# Substitutions in a minibinder against a DksA/TraR zinc finger protein

The target was the zinc finger DksA/TraR C4-type domain-containing protein from Actinomycetes.

Target sequence: MTSSDPNWRQLLADERAYAQSRADELRDSLDALIRKRQNESDDDEHDPEGDSLSSQWSMLTGLLESSKRQLREIDEASARLAEGAYGFCSSCGEPIPEGQLMARPFRAHCVECAKTRESPA

Starting binder: SYEEDAHLMLRILSRFNGGISQEEIIKEFLEKGIDEQVKKAKELAKENGVEEYFEAADALKKYIEKLAQ

A model of the two together, with the target as the first chain:
């Protein structure tokens, strides 16, 4: 029993469950949007300047893809944990501080390297 | 959404407090003062080098304020 170490496997599992639930919700929203369009469908009806259903579809699709990317990140972090490589920054190779991992267990980069990747200054 | 950020912050606080439930965290915010608990959450984030979650703490404030109405 390793009472001093965070249970990284459980934290990653919790994050995965949340991300999966979010993806399922987005999928349900997309399905509902399809049904709404079918119920409001009119062969001659179009609104090229303000098709809110098209805008909602694009937004929900983008959110779903982002959720799927997060699921992949989580699975990759779980693989690193299983291989004994968990907790090292993929950019600089240094150990990621424990607090950064507790805040986001699937992170592959420490906060400093993540900032450099987003907005070099 | 702010609700997603609020739940993210609840998960973070739960982890830093030994796995305390999110419901218990919300109860503490309501009983001990939302503004004071948000301040403590931000102090925790700063102590652990994760100031990027200050916005999530603000989202949690908004979320709990809506529950209190």
């Amino acid at each position: 029993m390793t009472s001093s170490d965070p249970n990284w496997r459980q934290l990653l599992a919790d994050e995965r469950a949340y991300a999966q639930s979010r993806a399922d919700e987005l999928r349900d929203s997309l399905d509902a949007l399809i049904r709404k369009r079918q119920n409001e469908s009119d062969d001659d009806e179009h609104d090229p300047e303000g098709d809110s259903l098209s805008s909602q579809w694009s937004m929900l699709t983008g959110l779903l893809e982002s959720s799927k990317r997060q699921l992949r990140e989580i699975d990759e972090a779980s693989a690193r944990l299983a291989e004994g490589a968990y907790g090292f920054c993929s950019s600089c190779g240094e150990p990621i501080p424990e607090g950064q991992l507790m805040a986001r267990p699937f992170r592959a980069h420490c906060v400093e390297c993540a900032k450099t990747r987003e907005s070099p200054a | 959404s702010y609700e997603e950020d609020a739940h993210l912050m609840l998960r973070i606080l739960s982890r830093f407090n030994g796995g305390i439930s999110q419901e218990e965290i919300i109860k503490e915010f309501l009983e001990k003062g939302i503004d004071e608990q948000v301040k403590k959450a931000k102090e925790l984030a700063k102590e652990n080098g994760v100031e990027e979650y200050f916005e999530a703490a603000d989202a949690l404030k908004k979320y709990i304020e809506k529950l209190a109405q």

Every structure and outcome here came from computed predictions and comparisons between them, and nothing was measured.

## Trial 1: E4L and I12Y

We began in the binder's first helix with E4L and I12Y. E4 had formed a salt bridge with the target's R22, and I12 had rested against the target's A103. The predicted verdict was an impaired binder, so the starting design remained the current lead. The variant could not be placed reliably on the target. Losing a charge pair or crowding A103 with a large ring could each have been responsible.

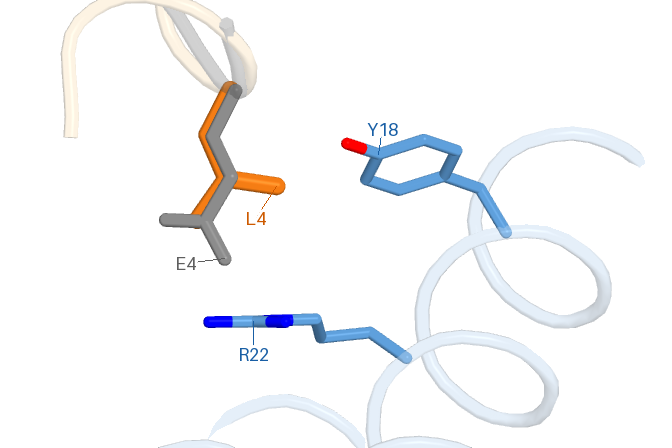
E4L is overlaid on the earlier pose near target Y18 and R22, with the old side chain gray, the new one orange and target residues blue. Here and below, any dashes link polar atoms that lie close in one sampled model; the text counts only contacts that most of the models share.

## Trial 2: E4L and R15E

Next, E4L was paired with R15E. While E4 had held target R22, R15 had touched target L11, M102 and P105, formed a salt bridge with E15, and hydrogen-bonded to the backbone of M102 and A103. With both in place, predicted binding was weaker than for the current lead.

The binder shifted, setting its L4 against target Y18, S21, R22 and E25. The new glutamate kept only the contacts with L11 and M102, and other binder contacts with target Q100, A103 and R107 disappeared. An acid probably suited neither the target's E15 nor its backbone oxygens.

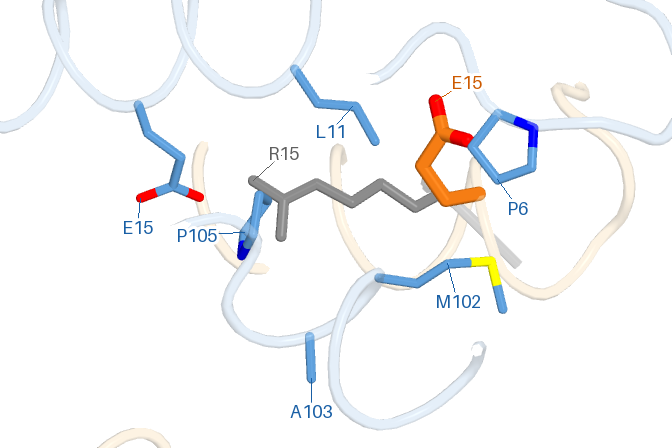
R15E is shown among target L11, E15, M102, A103 and P105.

## Trial 3: E52A

E52A trimmed a binder loop glutamate that had formed a salt bridge with target R107. Once assessed, the variant was predicted to underperform the current lead. Alanine made no lasting contact, and binder I12 and V50 slipped off target A103 and Q100, respectively, although new contacts formed nearby. The charge pair may have helped to position this loop.

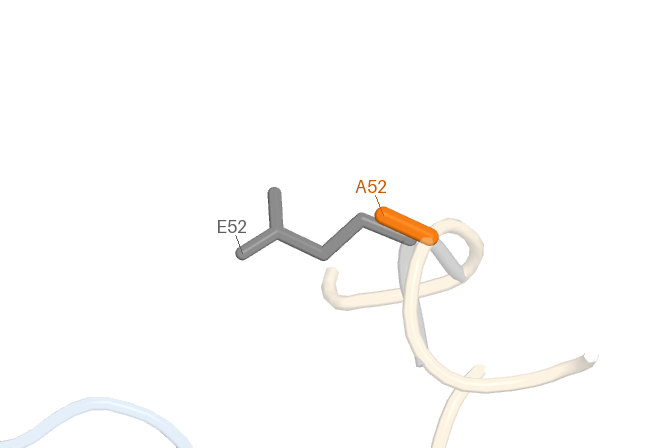
E52A is shown with no target residue near enough to draw.

## Trial 4: L8A and V50L

L8A changed a binder residue with no steady target contact, while V50L enlarged a loop valine that had lain against target Q100 and A103. Engagement with the target was predicted to fade sharply. No dependable binding arrangement emerged. Leucine may have fitted poorly in the valine's space, or L8 may have supported the binder's own fold.

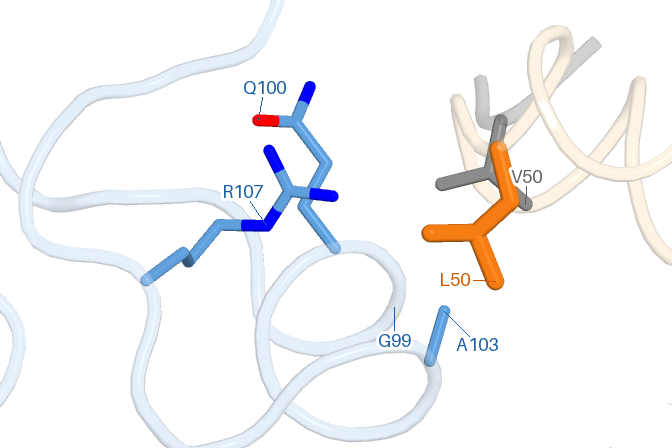
V50L is overlaid on the earlier pose beside target G99, Q100, A103 and R107.

## Trial 5: Y53F

Y53F removed the hydroxyl from a binder loop tyrosine that had touched target A103. The computed verdict was an improved binder, and it became the current lead. Phenylalanine kept the A103 contact and also reached target R104. A plain ring plausibly sat more comfortably against the alanine's methyl group and the arginine's hydrocarbon stem, with no hydroxyl needing a partner.

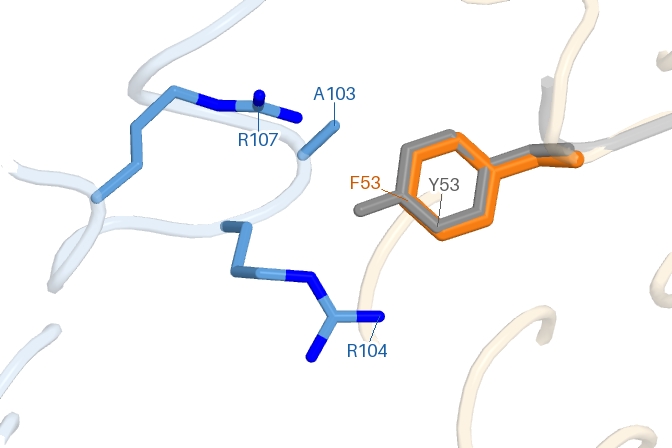
Y53F is shown with target A103, R104 and R107.

## Trial 6: R15L and V50M

R15L replaced the binder arginine that had linked target E15 to the backbone of M102 and A103, and V50M lengthened the side chain against target Q100 and A103. With these in place, binding was expected to be far weaker than for the current lead. The complex was too uncertain for contacts to be read. Leucine could supply none of arginine's polar bonds, a likely cost, though methionine may have contributed.

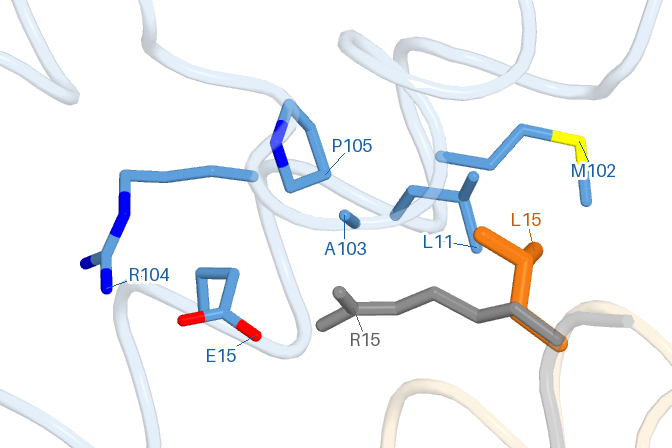
R15L is overlaid on the earlier pose near target L11, E15, M102 and A103.

## Trial 7: E4W and R11Y

E4W and R11Y put two aromatic rings on the binder's first helix. E4 had paired with target R22, while R11 had paired with target E15 and leaned on Y18. On assessment, the binder fell far below the current lead in the predictions. Its position on the target was unresolved. Removing two salt bridges was a plausible cause, but their separate costs were unknown.

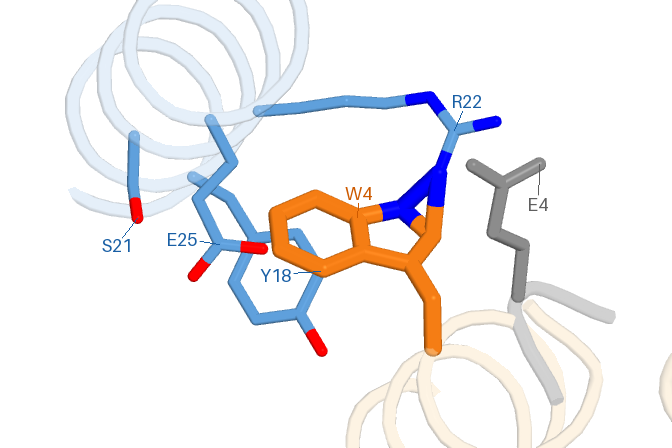
E4W is shown with target Y18, S21, R22 and E25.

## Trial 8: R11Y

R11Y then came alone, replacing the binder arginine that had met target E15 and Y18. The variant's modelled engagement faded steeply. Again there was no trustworthy placement, so this substitution was damaging by itself. A ring might have packed against Y18, but it could not replace the positive charge that E15 apparently favored.

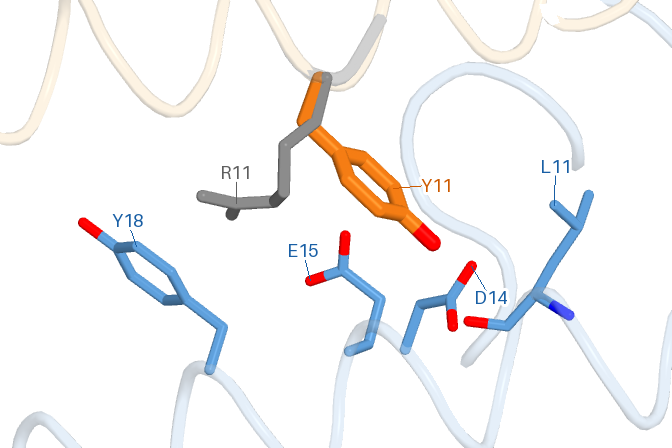
R11Y is overlaid on the earlier pose beside target L11, D14, E15 and Y18.

## Trial 9: V50N

V50N put a polar amide where the binder's valine had contacted target Q100 and A103. The verdict, as predicted, was a poorer binder than the current lead. Asparagine hydrogen-bonded to target R107, and binder E52 gained a salt bridge with target R104. However, the valine's packing vanished, as did that of binder E4 against target R22. The added polar bonds apparently did not repay those losses.

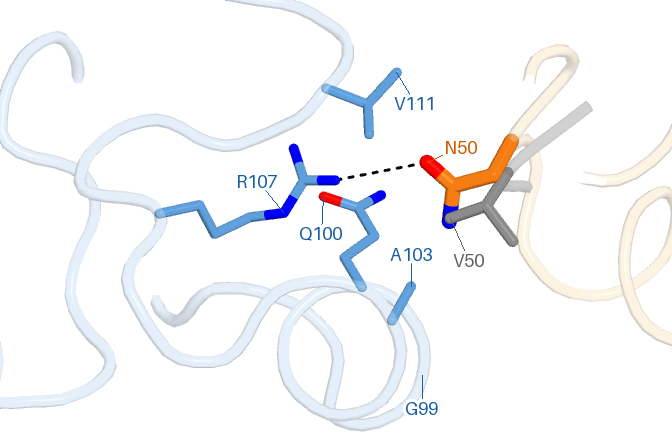
V50N is shown among target Q100, A103, R107 and V111.

## Trial 10: F16L and Y63F

F16L removed a first-helix ring that had covered target G99 and M102, while Y63F altered a fourth-helix residue without steady target contact. With the pair in place, computed binding was weaker than for the current lead. Leucine reached only M102, and F63 stayed off the target. Glycine leaves its backbone exposed, and a broad ring probably covered it better, although an effect of Y63F could not be excluded.

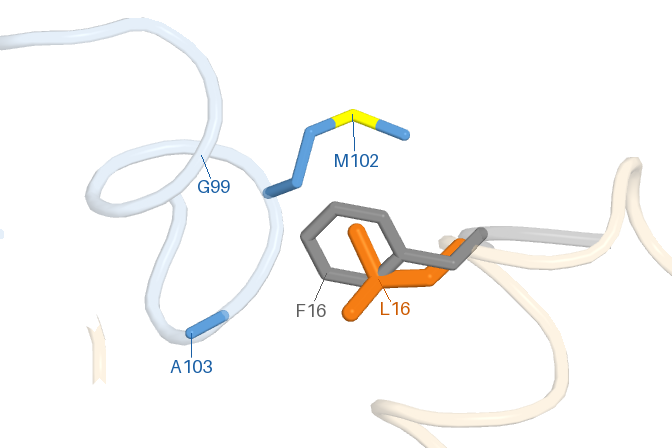
F16L is shown with target G99, M102 and A103.

## Trial 11: F16Y and V50H

F16Y added a hydroxyl to the binder ring over target G99 and M102, and V50H replaced the valine against target Q100 and A103. When assessed, this binder was predicted to underperform the current lead by a wide margin.

Tyrosine hydrogen-bonded to the G99 backbone and touched M102 and A103. Histidine kept A103, lost Q100 and hydrogen-bonded to target R107, which lost its salt bridge with binder E52. Binder E4 also came near the like-charged target E25. Histidine may have disrupted the loop's charge pairing, but the two substitutions were not separated.

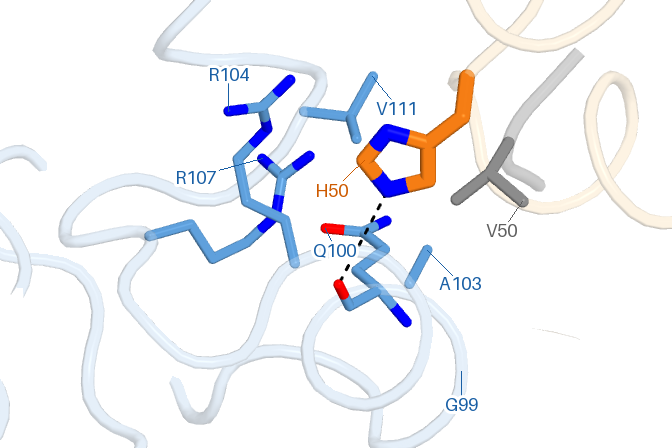
V50H is shown among target Q100, A103, R104 and R107.

## Trial 12: L8G and E52L

L8G removed a binder side chain that had just grazed target R104, and E52L replaced the acid paired with target R107. Predicted engagement dropped greatly. No reliable interface was available to inspect. Glycine may have loosened the first helix, and leucine could not have maintained the salt bridge.

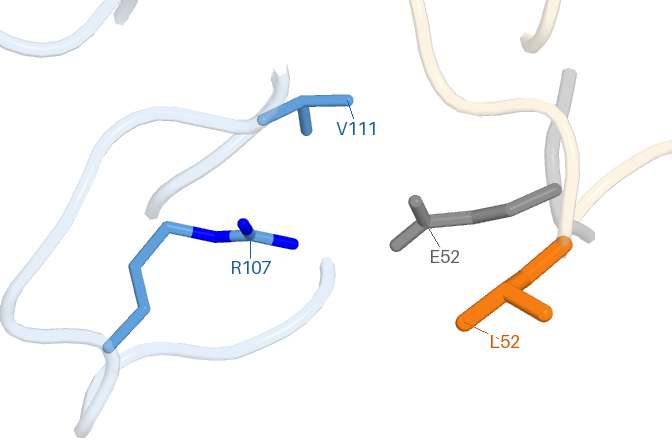
E52L is shown beside target R107 and V111.

## Trial 13: R11Y and V50I

R11Y returned alongside V50I. The binder's arginine had engaged target E15 and Y18, and its valine target Q100 and A103. The predicted verdict was a severely impaired binder. Its docking was uncertain. Since R11Y alone had behaved similarly, we learned little about isoleucine at position 50.

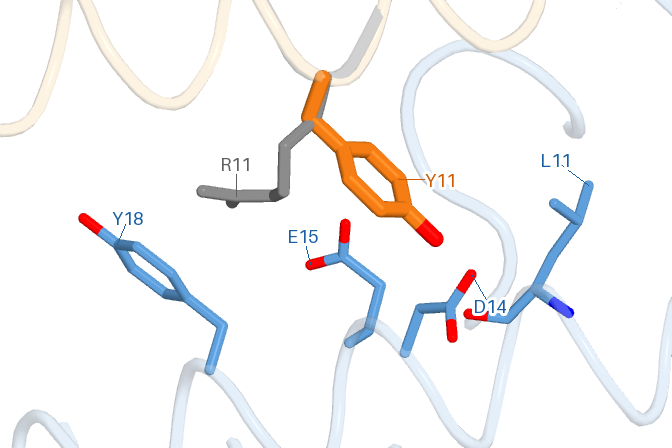
R11Y is superimposed on the earlier pose with target L11, D14, E15 and Y18.

## Trial 14: R11W and R15K

R11W and R15K changed both binder arginines that had paired with target E15. With them in place, modelled binding was much weaker than for the current lead. No clear bound arrangement was found. Tryptophan removed one charge, while lysine kept the other but perhaps could not bridge E15 and the target backbone as arginine's broad tip had done.

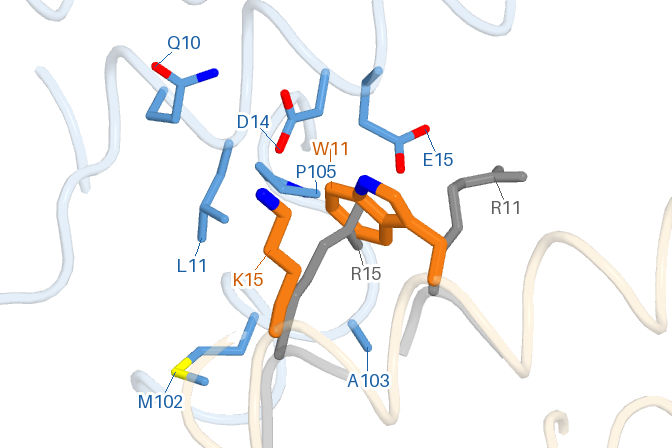
R15K and R11W are overlaid on the earlier pose near target L11, D14, E15, M102 and P105.

## Trial 15: F29A and E55P

F29A and E55P fell in the binder's second and fourth helices, where neither old residue had steadily touched the target. Assessed together, they gave a binder predicted to outperform the current lead, and both were carried forward. Neither new residue made steady contact either, so the contacts did not explain the gain, and neither substitution could take the credit alone.

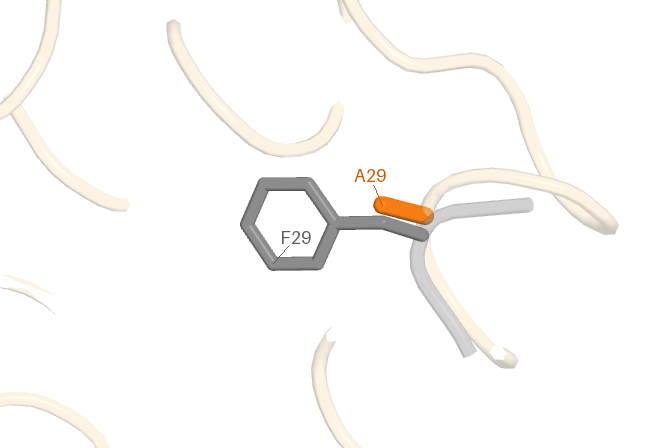
F29A is shown with no target residue within drawing distance.

## Trial 16: H7Y and N48Y

H7Y replaced a binder histidine that had brushed target Y18, and N48Y a third-helix asparagine that had rested on target G99. Engagement was expected to fade relative to the current lead. Both tyrosines kept their predecessors' contacts, while binder R15 lost its hydrogen bond to the target's A103 backbone. The extra bulk found no new partners, but the cause of the decline remained unclear.

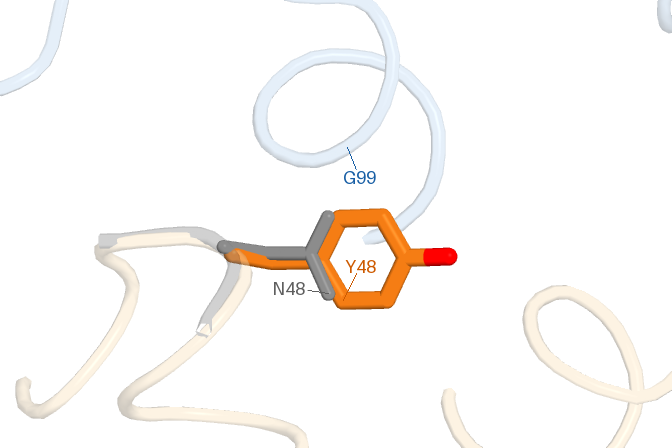
N48Y is shown next to target G99.

## Trial 17: G18T and N48S

G18T changed a binder loop glycine with no lasting target contact, and N48S shortened the residue against target G99. The computed verdict was a greatly impaired binder. The variant could not be positioned with confidence. Threonine may have strained a turn that needed glycine, or serine may have been too short to reach G99.

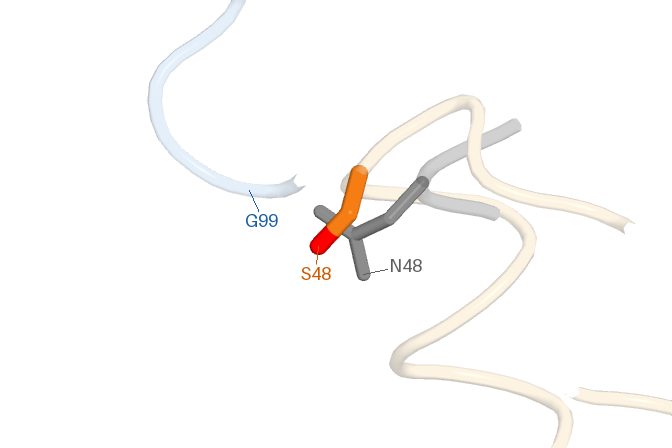
N48S is overlaid on the earlier pose next to target G99.

## Trial 18: F16Y and E28I

F16Y reappeared, now with E28I. Binder F16 had lain over target G99 and M102, while E28, in the second helix, had no steady target partner. With both in place, predicted binding was stronger than for the current lead, and both were kept.

Tyrosine preserved the ring's packing and added a hydrogen bond to the G99 backbone, while I28 stayed off the target. Binder R15 lost its bond to the target's A103 backbone, suggesting that this bond was dispensable. The new hydroxyl plausibly helped, which would point to V50H as the problem in trial 11, but F16Y was never tried alone.

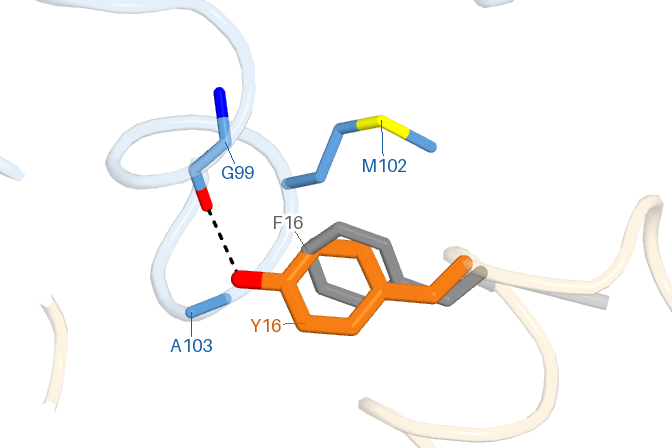
F16Y is shown with target G99, M102 and A103.

## The design with F16Y, E28I, F29A, Y53F and E55P

The best design overall carried these five substitutions and was predicted to be far better than the start.

Final binder: SYEEDAHLMLRILSRYNGGISQEEIIKIALEKGIDEQVKKAKELAKENGVEEFFPAADALKKYIEKLAQ

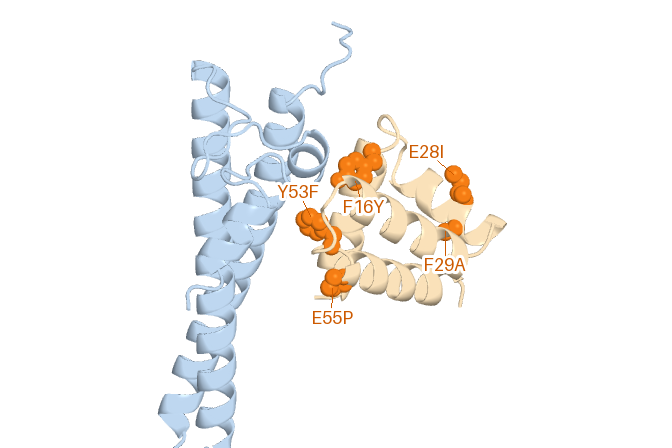
The whole final complex is shown with the target pale blue, the binder pale orange and side chains that differ from the start as orange spheres.

So what did this target want? The predictions favored a charged first helix, with binder R11 and R15 meeting target E15 and R15 also bonding to the target's M102 backbone. They favored an acid at binder position 52 for target R107. Binder E4 paired with target R22, though it was never changed alone.

Around target G99 to R104, the predictions favored close packing: phenylalanine at binder position 53, a compact valine at 50, and an aromatic ring at 16, possibly best as tyrosine. Binder I12 and N48 completed that surface.

They disfavored an aromatic residue at binder position 11 and trading the packing at 50 for polar bonds. Variants that replaced binder R15, enlarged V50, shrank L8 or altered G18 or N48 also fared worse, though always alongside another substitution. Overall, the predictions favored keeping the charge pairs intact while making small adjustments to the rings beside them.